# A minibinder against the helices and exposed strand of phosphoheptose isomerase

The surface covered by this binder, on phosphoheptose isomerase from a Poribacteria bacterium, consisted of a β-strand and its adjoining loop, with a helix on either side. Small hydrophobic side chains lay there among acidic and basic ones. The 86-residue minibinder met this surface with a sheet of its own, pairing its third strand with the target's strand through backbone hydrogen bonds.

Target sequence: MLFIFDLDDTTINSHHRQGETLEDWIALNTPENVAKDSLLPLAHSWRTIDQSRDIVVIMTSRVIADADLAFLARSGLRYRFIYSRPEGSMVPCGQLKSAMVRQCARDLGWSLARFTKQAYMFDDSEEVRESLTAMGVRCYNPISYNARNA

Starting binder: MKITVTAVFVRNPDGDGLIQIHRQSPSPDGSSLRRSVMFDGRPGDFRRERLLTDRRFRRIEREVKRAARNSDEVILRFEIDESDLR

Backbone model:
């Protein structure tokens, strides 16, 4: 199976450094601030996935910097691919992640039909879940899970 | 052709750690950036998913270990040639 995780508000609590704009988020993405992030309960379930059998990928709206890679490594969160926002992109998150799904299918050498049969997407954004469900991807809202297991 | 890879090592509380090597590629349409993990410190994962030659990986590993003598967190960038890919 393929497990697809969003980061913010799905697997990582980063509320302490969330600003109002993408530029604010980028400016606040410092090693000191990222070190204050914490894992949400779903991230602990992610760590239990046997990646010799299943594939894990990250699809995030973040512009990823070195501090993010260090945090993922420090947290023991493993993945085959990470898909992120290119610097300067203002594409809405539903459209952004729909493109990531298409790219991920190409990277795996899978048809979209195989992709939608194998994939489970976890994302707190209704816009993302609506866009990906329209492509046939099974999407789950992690908010209730994270609340129950806090 | 030169390819940039990022090697990430973070020491676990047990004093051990794994080396993750990321290769960054843009999507053809410019819509997203992908980073793929090419190497992990696990022998089994190395064997199946290794995209670097053993020679190139061992060179990167030596540089990471050298830096890790003075830091619990190491992030290094290397430019490699396509001939360093398996």
């Amino acid at each position: 199976m393929l497990f697809i995780f969003d980061l913010d508000d799905t697997t990582i609590n980063s509320h302490h450094r969330q600003g109002e704009t993408l530029e604010d988020w980028i400016a606040l993405n410092t090693p000191e601030n990222v070190a204050k992030d914490s894992l949400l309960p779903l991230a602990h379930s992610w760590r239990t996935i046997d990646q010799s059998r299943d594939i894990v990928v990250i699809m995030t709206s973040r512009v990823i910097a070195d501090a993010d890679l260090a945090f993922l490594a420090r947290s023991g969160l493993r993945y085959r691919f990470i898909y992120s926002r290119p610097e300067g992109s203002m594409v809405p998150c539903g459209q952004l992640k729909s493109a990531m799904v298409r790219q991920c299918a190409r990277d795996l050498g899978w048809s979209l039909a195989r992709f939608t049969k194998q994939a489970y997407m976890f994302d707190d954004s209704e816009e993302v879940r609506e866009s990906l469900t329209a492509m046939g991807v099974r999407c789950y809202n992690p908010i209730s899970y994270n609340a129950r297991n806090a | 052709m030169k390819i940039t890879v990022t090697a990430v090592f973070v020491r676990n509380p047990d004093g051990d750690g794994l080396i993750q090597i990321h290769r960054q590629s843009p999507s053809p349409d410019g819509s997203s950036l992908r980073r793929s993990v090419m190497f992990d410190g696990r022998p089994g994962d190395f064997r199946r998913e290794r995209l670097l030659t053993d020679r190139r990986f061992r060179r990167i590993e030596r540089e990471v270990k050298r830096a890790a003598r003075n830091s619990d967190e190491v992030i290094l960038r290397f430019e490699i040639d396509e001939s360093d890919l398996r």

All structures and binding effects described here were predicted by computer, not measured. Each variant carried one change and was compared with the parent, the best design up to that point.

## 1. R35->V

Binder R35, on the third strand, lay against target I64, L69 and I82 and formed backbone hydrogen bonding with I82. With valine in its place, the variant scored level with the parent and was not kept.

V35 preserved the pairing and packing with I82 but reached neither I64 nor L69, and binder V8 also left L69. Meanwhile, binder P28 met target Q103, and binder D29 formed a salt bridge with target R106. These additions may have offset the missing packing.

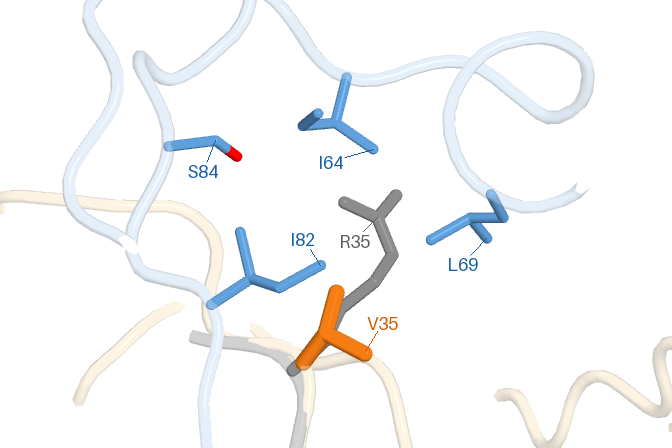
R35->V near target I64, L69, I82 and S84, with the old side chain in gray, the new one in orange and target residues in blue. In every panel, a dashed line is a polar contact in that particular model; a bond that most other predictions lack is treated as absent in the text.

## 2. H22->L

On the binder's second strand, H22 was hydrogen-bonded to target Y79. Leucine brought a predicted gain, and this variant became the parent.

L22 gave up the hydrogen bond and settled against target L69, while binder V8 lost its contact there. Binder R34 also shifted its packing from target D107 to Q103. Covering an exposed leucine with another hydrophobic side chain was probably worth more than the polar contact it replaced.

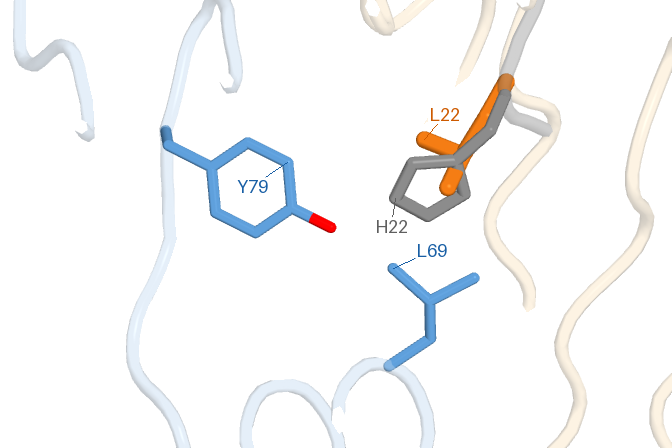
H22->L beside target L69 and Y79.

## 3. Q20->K

Binder Q20, also on the second strand, only grazed target A73 and Y79. The lysine variant scored about the same as the parent, so glutamine stayed.

K20 rested against A73 but made no salt bridge. Like glutamine, lysine has a flexible stem and a polar tip, which may explain why the two were nearly interchangeable here.

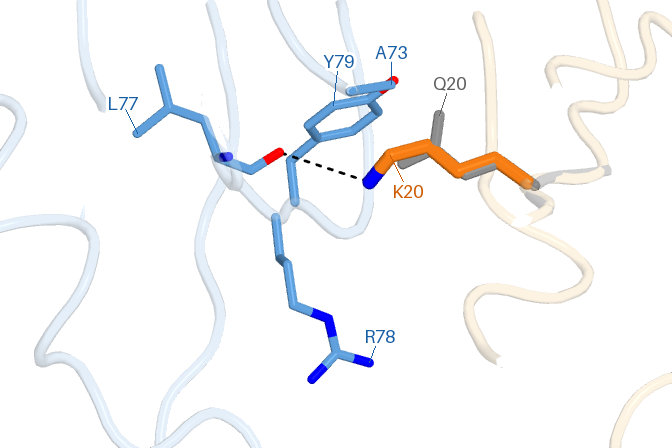
Q20->K among target A73, L77, R78 and Y79.

## 4. Q20->L

Leucine was next placed at the same position, where glutamine lightly touched target A73 and Y79. The result was a large predicted loss.

The binder could no longer be placed on the target with confidence, leaving no dependable contacts to interpret. Since lysine had been tolerated, the site may have needed a flexible, polar-tipped side chain, though that remained a conjecture.

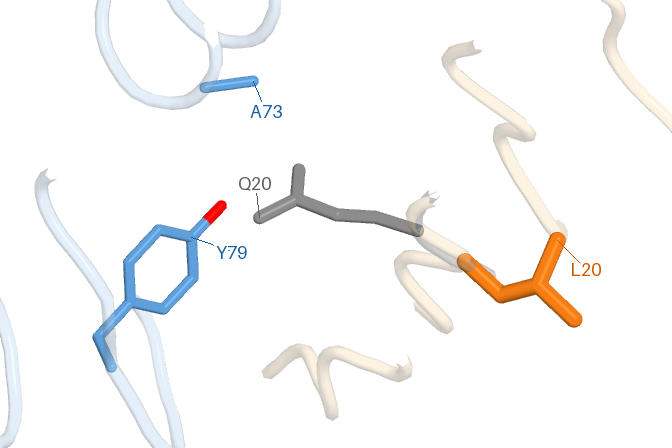
Q20->L with target A73 and Y79.

## 5. L18->F

In the parent, L18 of the binder's second strand leaned on target A73. Phenylalanine scored above it, and the change was carried forward together with L22.

F18 touched both A73 and target R78, while binder D40 stopped packing against R78. An aromatic ring offers a broad face to an alanine methyl group and an arginine side chain, which plausibly suited this spot. Binder Q20 also gained a hydrogen bond to target Y79, and binder D29 a salt bridge to target R106, so part of the benefit may have been indirect.

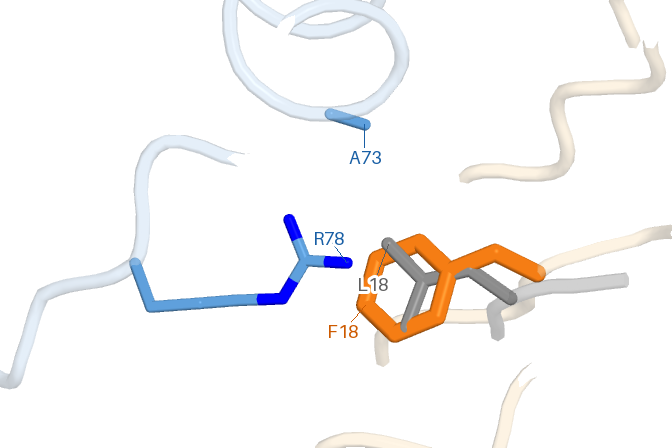
L18->F next to target A73 and R78.

## 6. R35->Q

Glutamine replaced binder R35, which still spanned target I64, L69 and I82. This variant scored below the parent.

Q35 retained the backbone bonding and packing with I82 but lost the other hydrophobic partners. Arginine had made no salt bridge here, so its value probably lay in its reach, which the shorter glutamine could not match.

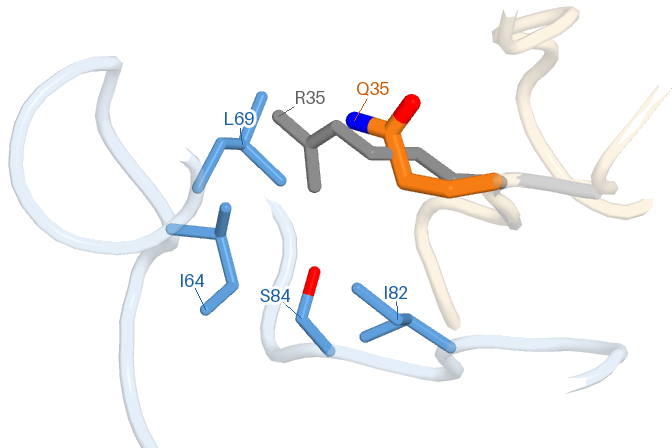
Q35 in place of R35 (R35->Q), near target I64, L69, I82 and S84.

## 7. I75->L

Binder I75, on the fourth strand, sat against target D66. Exchanging it for its isomer leucine led to a predicted loss.

L75 still touched D66, and the contacts offered no explanation. Isoleucine branches at the β-carbon and favors strand conformations more than leucine does, so it may have supported the binder's sheet better.

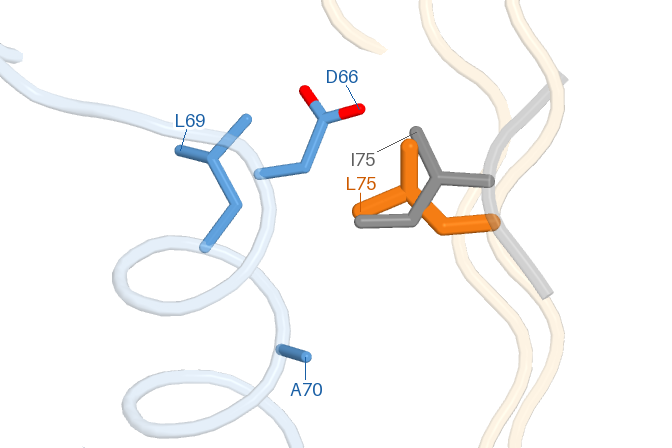
I75->L facing target D66, L69 and A70.

## 8. I75->A

The same isoleucine, in contact with target D66, was trimmed to alanine. The parent scored above this variant and was retained.

A75 remained against D66, and nearby binder residues added packing: T6 with target L69, E73 with R74, and R77 with D66. Farther away, binder Q20 lost its bond to target Y79, D29 its bridge to R106, and R34 its contact with Q103. The smaller residue may have let this side settle closer at the expense of the rest, and alanine is also a poorer strand former.

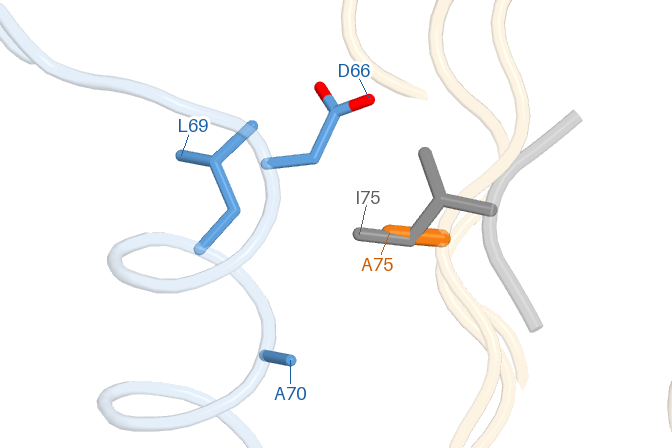
I75->A alongside target D66, L69 and A70.

## 9. R35->V

Valine was tried again in place of binder R35 and its contacts with target I64, L69 and I82, now in a parent containing L22 and F18. The change produced a predicted loss.

V35 held only I82. Binder P28 and D29 engaged target Q103, but binder R34 left it, and binder Q20 lost its bond to target Y79. This parent already had the salt bridge to target R106, so the compensation that may have evened out the first variant was no longer available.

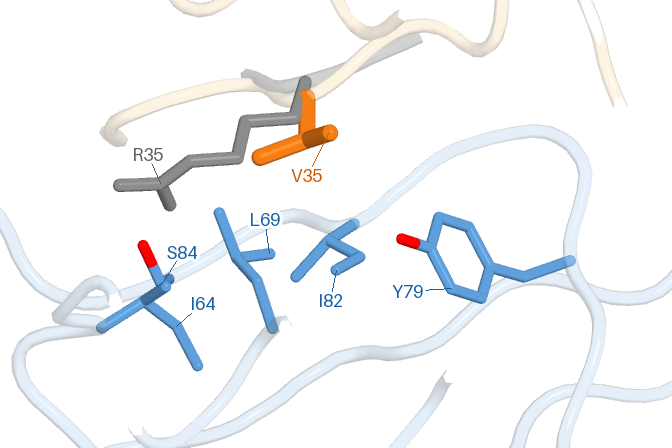
R35->V with target I64, L69, Y79, I82 and S84.

## 10. R35->L

Leucine offered a purely hydrophobic side chain where binder R35 covered target I64, L69 and I82. It scored below arginine.

L35 kept L69 and I82, including the backbone pairing, but missed I64. Binder F18 also parted from target R78, and binder Q20 lost its bond to target Y79. No replacement at position 35 had reached I64, suggesting that length mattered more than hydrophobicity alone.

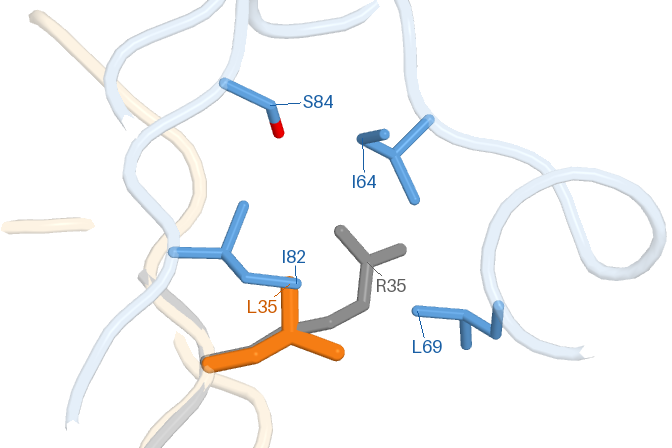
R35->L near target I64, L69, I82 and S84.

## 11. S32->Y

Binder S32, in the loop before the third strand, touched target M100. A predicted loss followed its replacement by tyrosine.

Y32 spread over target Y83, A99, M100 and Q103, hydrogen-bonding to the last, and binder R34 and D40 regained packing with target D107 and R78, respectively. However, binder S27 lost target Q103, D29 its bridge to R106, and Q20 its bond to Y79. The bulky ring probably won its contacts by disturbing a loop that was already well placed.

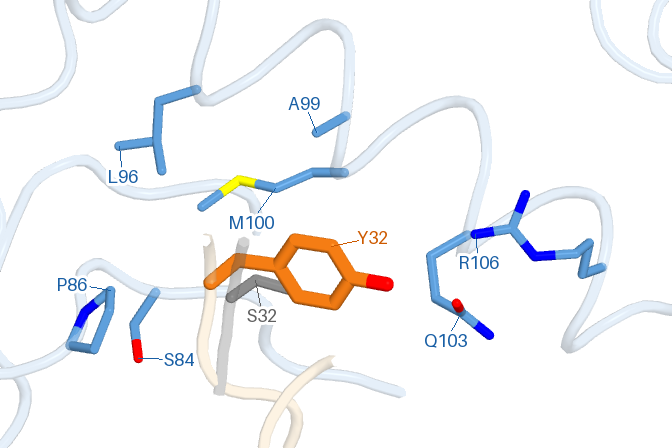
S32->Y among target S84, P86, L96, A99, M100, Q103 and R106.

## 12. I75->K

Lysine was substituted for binder I75, the residue lying against target D66. This variant scored far below the parent.

K75 touched D66 without forming a salt bridge. Binder D29 lost its bridge to target R106 and V37 its packing with R80, although R34 regained packing with D107. Binder R77 already paired with D66, so another positive charge may have been unwelcome. Lysine also lacked the β-branch, as had leucine and alanine.

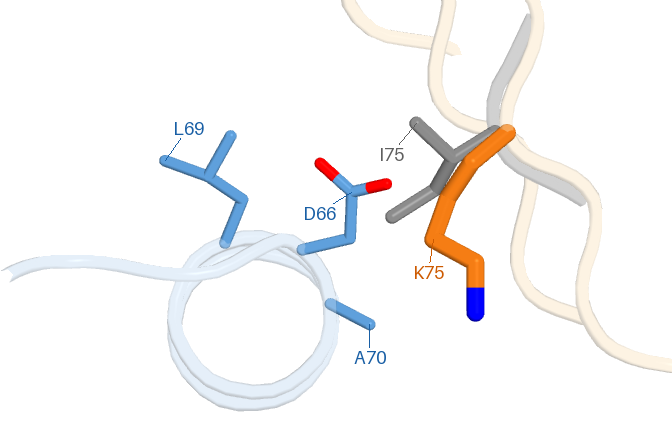
I75->K opposite target D66, L69 and A70.

## 13. D72->L

Binder D72, in the loop before the fourth strand, made only glancing contact with target R74. Leucine there gave a predicted loss.

L72 found no lasting partner on the target. The change probably left a hydrophobic group in solvent while removing a charge that complemented R74 from a distance.

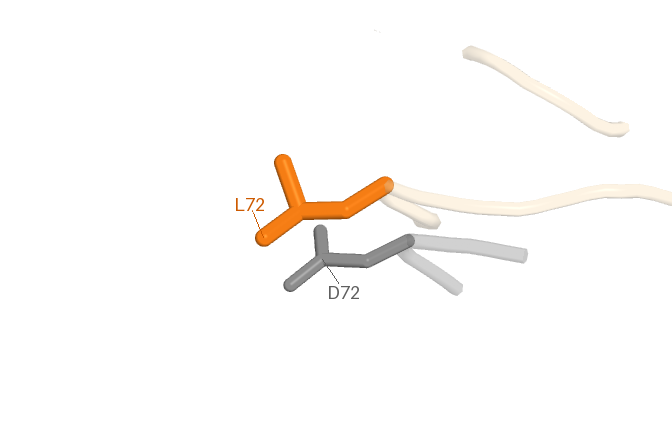
D72->L, with no target residue close enough to be drawn.

## 14. V8->W

On the binder's first strand, V8 was again in contact with target L69 in this parent. Introducing tryptophan caused a large predicted loss.

W8 covered target D66, L69 and A70, but binder V10 lost target A73 and binder E73 lost target A70. The indole ring was probably too large for the space between sheet and helix and held its neighbors away.

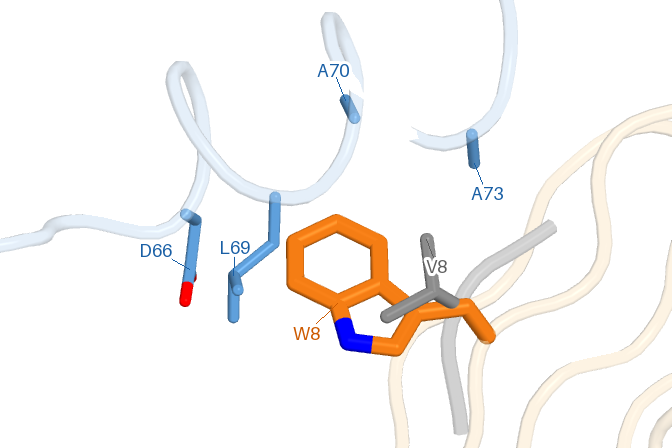
V8->W against target D66, L69, A70 and A73.

## 15. D72->W

Tryptophan was also tested at binder D72, at the fringe of target R74. The variant scored below the parent.

W72 made no persistent target contact, and the adjacent binder E73 lost its packing with target A70. As with leucine, the aspartate's charge or its suitability for a loop seemed more useful than added hydrophobic surface.

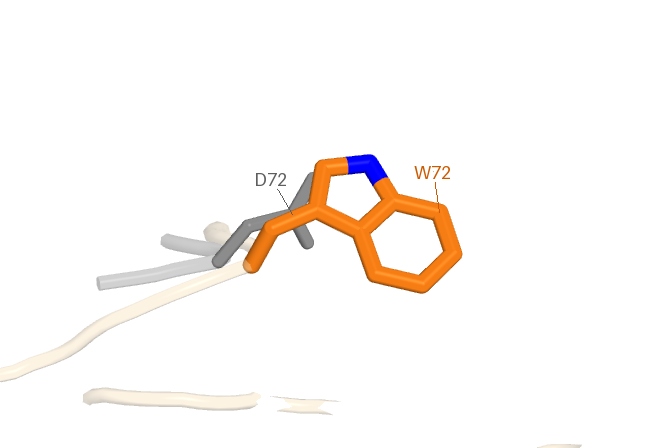
D72->W, where no target residue lies near enough to be shown.

## 16. D29->L

Binder D29, in the loop before the third strand, formed a salt bridge with target R106. With leucine, the predicted loss was large.

L29 merely brushed R106, and the binder shifted on the target. Binder S32 left target M100, L33 lost its backbone bonding to S84, and R34 lost its packing with Y83. The charge pair had apparently anchored the loop and the start of the paired strand.

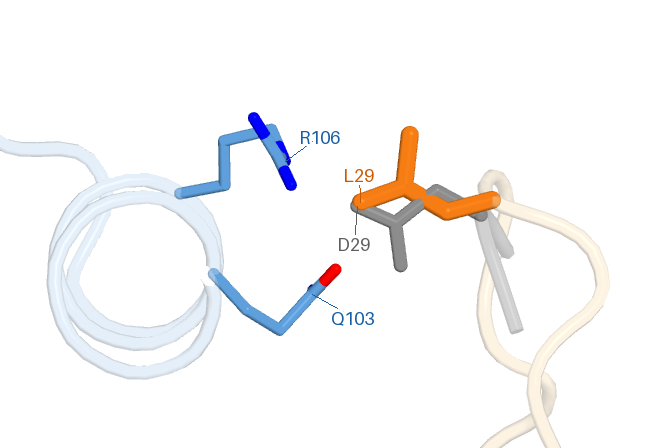
D29->L near target Q103 and R106.

## What the predictions favor on this surface

The best design was the fifth variant, carrying H22->L and L18->F. It scored above the starting binder, and its interface was predicted with confidence.

Final binder: MKITVTAVFVRNPDGDGFIQILRQSPSPDGSSLRRSVMFDGRPGDFRRERLLTDRRFRRIEREVKRAARNSDEVILRFEIDESDLR

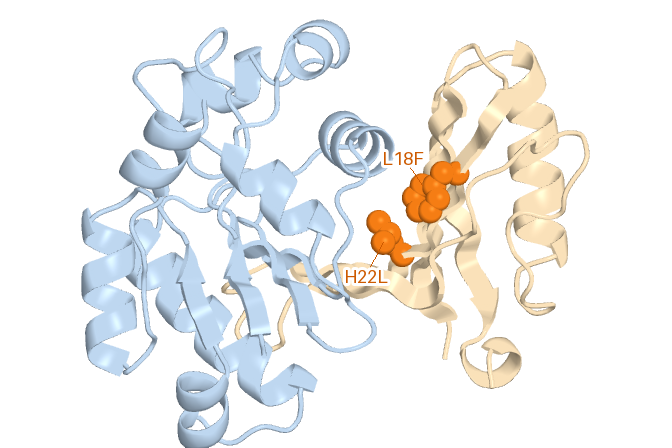
The whole final complex, with the target in pale blue, the binder in pale orange and the side chains changed from the start as orange spheres.

The modelled interface centered on strand pairing, with binder L33, R35 and V37 bonded through the backbone to target S84, I82 and R80. Beside it, the predictions favored hydrophobic side chains fitted to the available space: binder L22 on target L69, and the aromatic F18 across target A73 and R78. They preferred a compact valine at binder position 8, isoleucine at 75, a long arginine at 35, a small residue at 32 and a flexible polar one at 20.

At the margins, they favored complementary charge, especially binder D29 against target R106. The salt bridges from binder R34, E73 and R77 to target D107, R74 and D66 were also present, though never tested directly. The predictions argued against bulky rings at binder positions 8 and 32, shortening R35, lysine at 75, and hydrophobic replacements for Q20, D29 or D72. Extra contacts at one position brought no predicted gain when they disrupted the fit of their neighbors.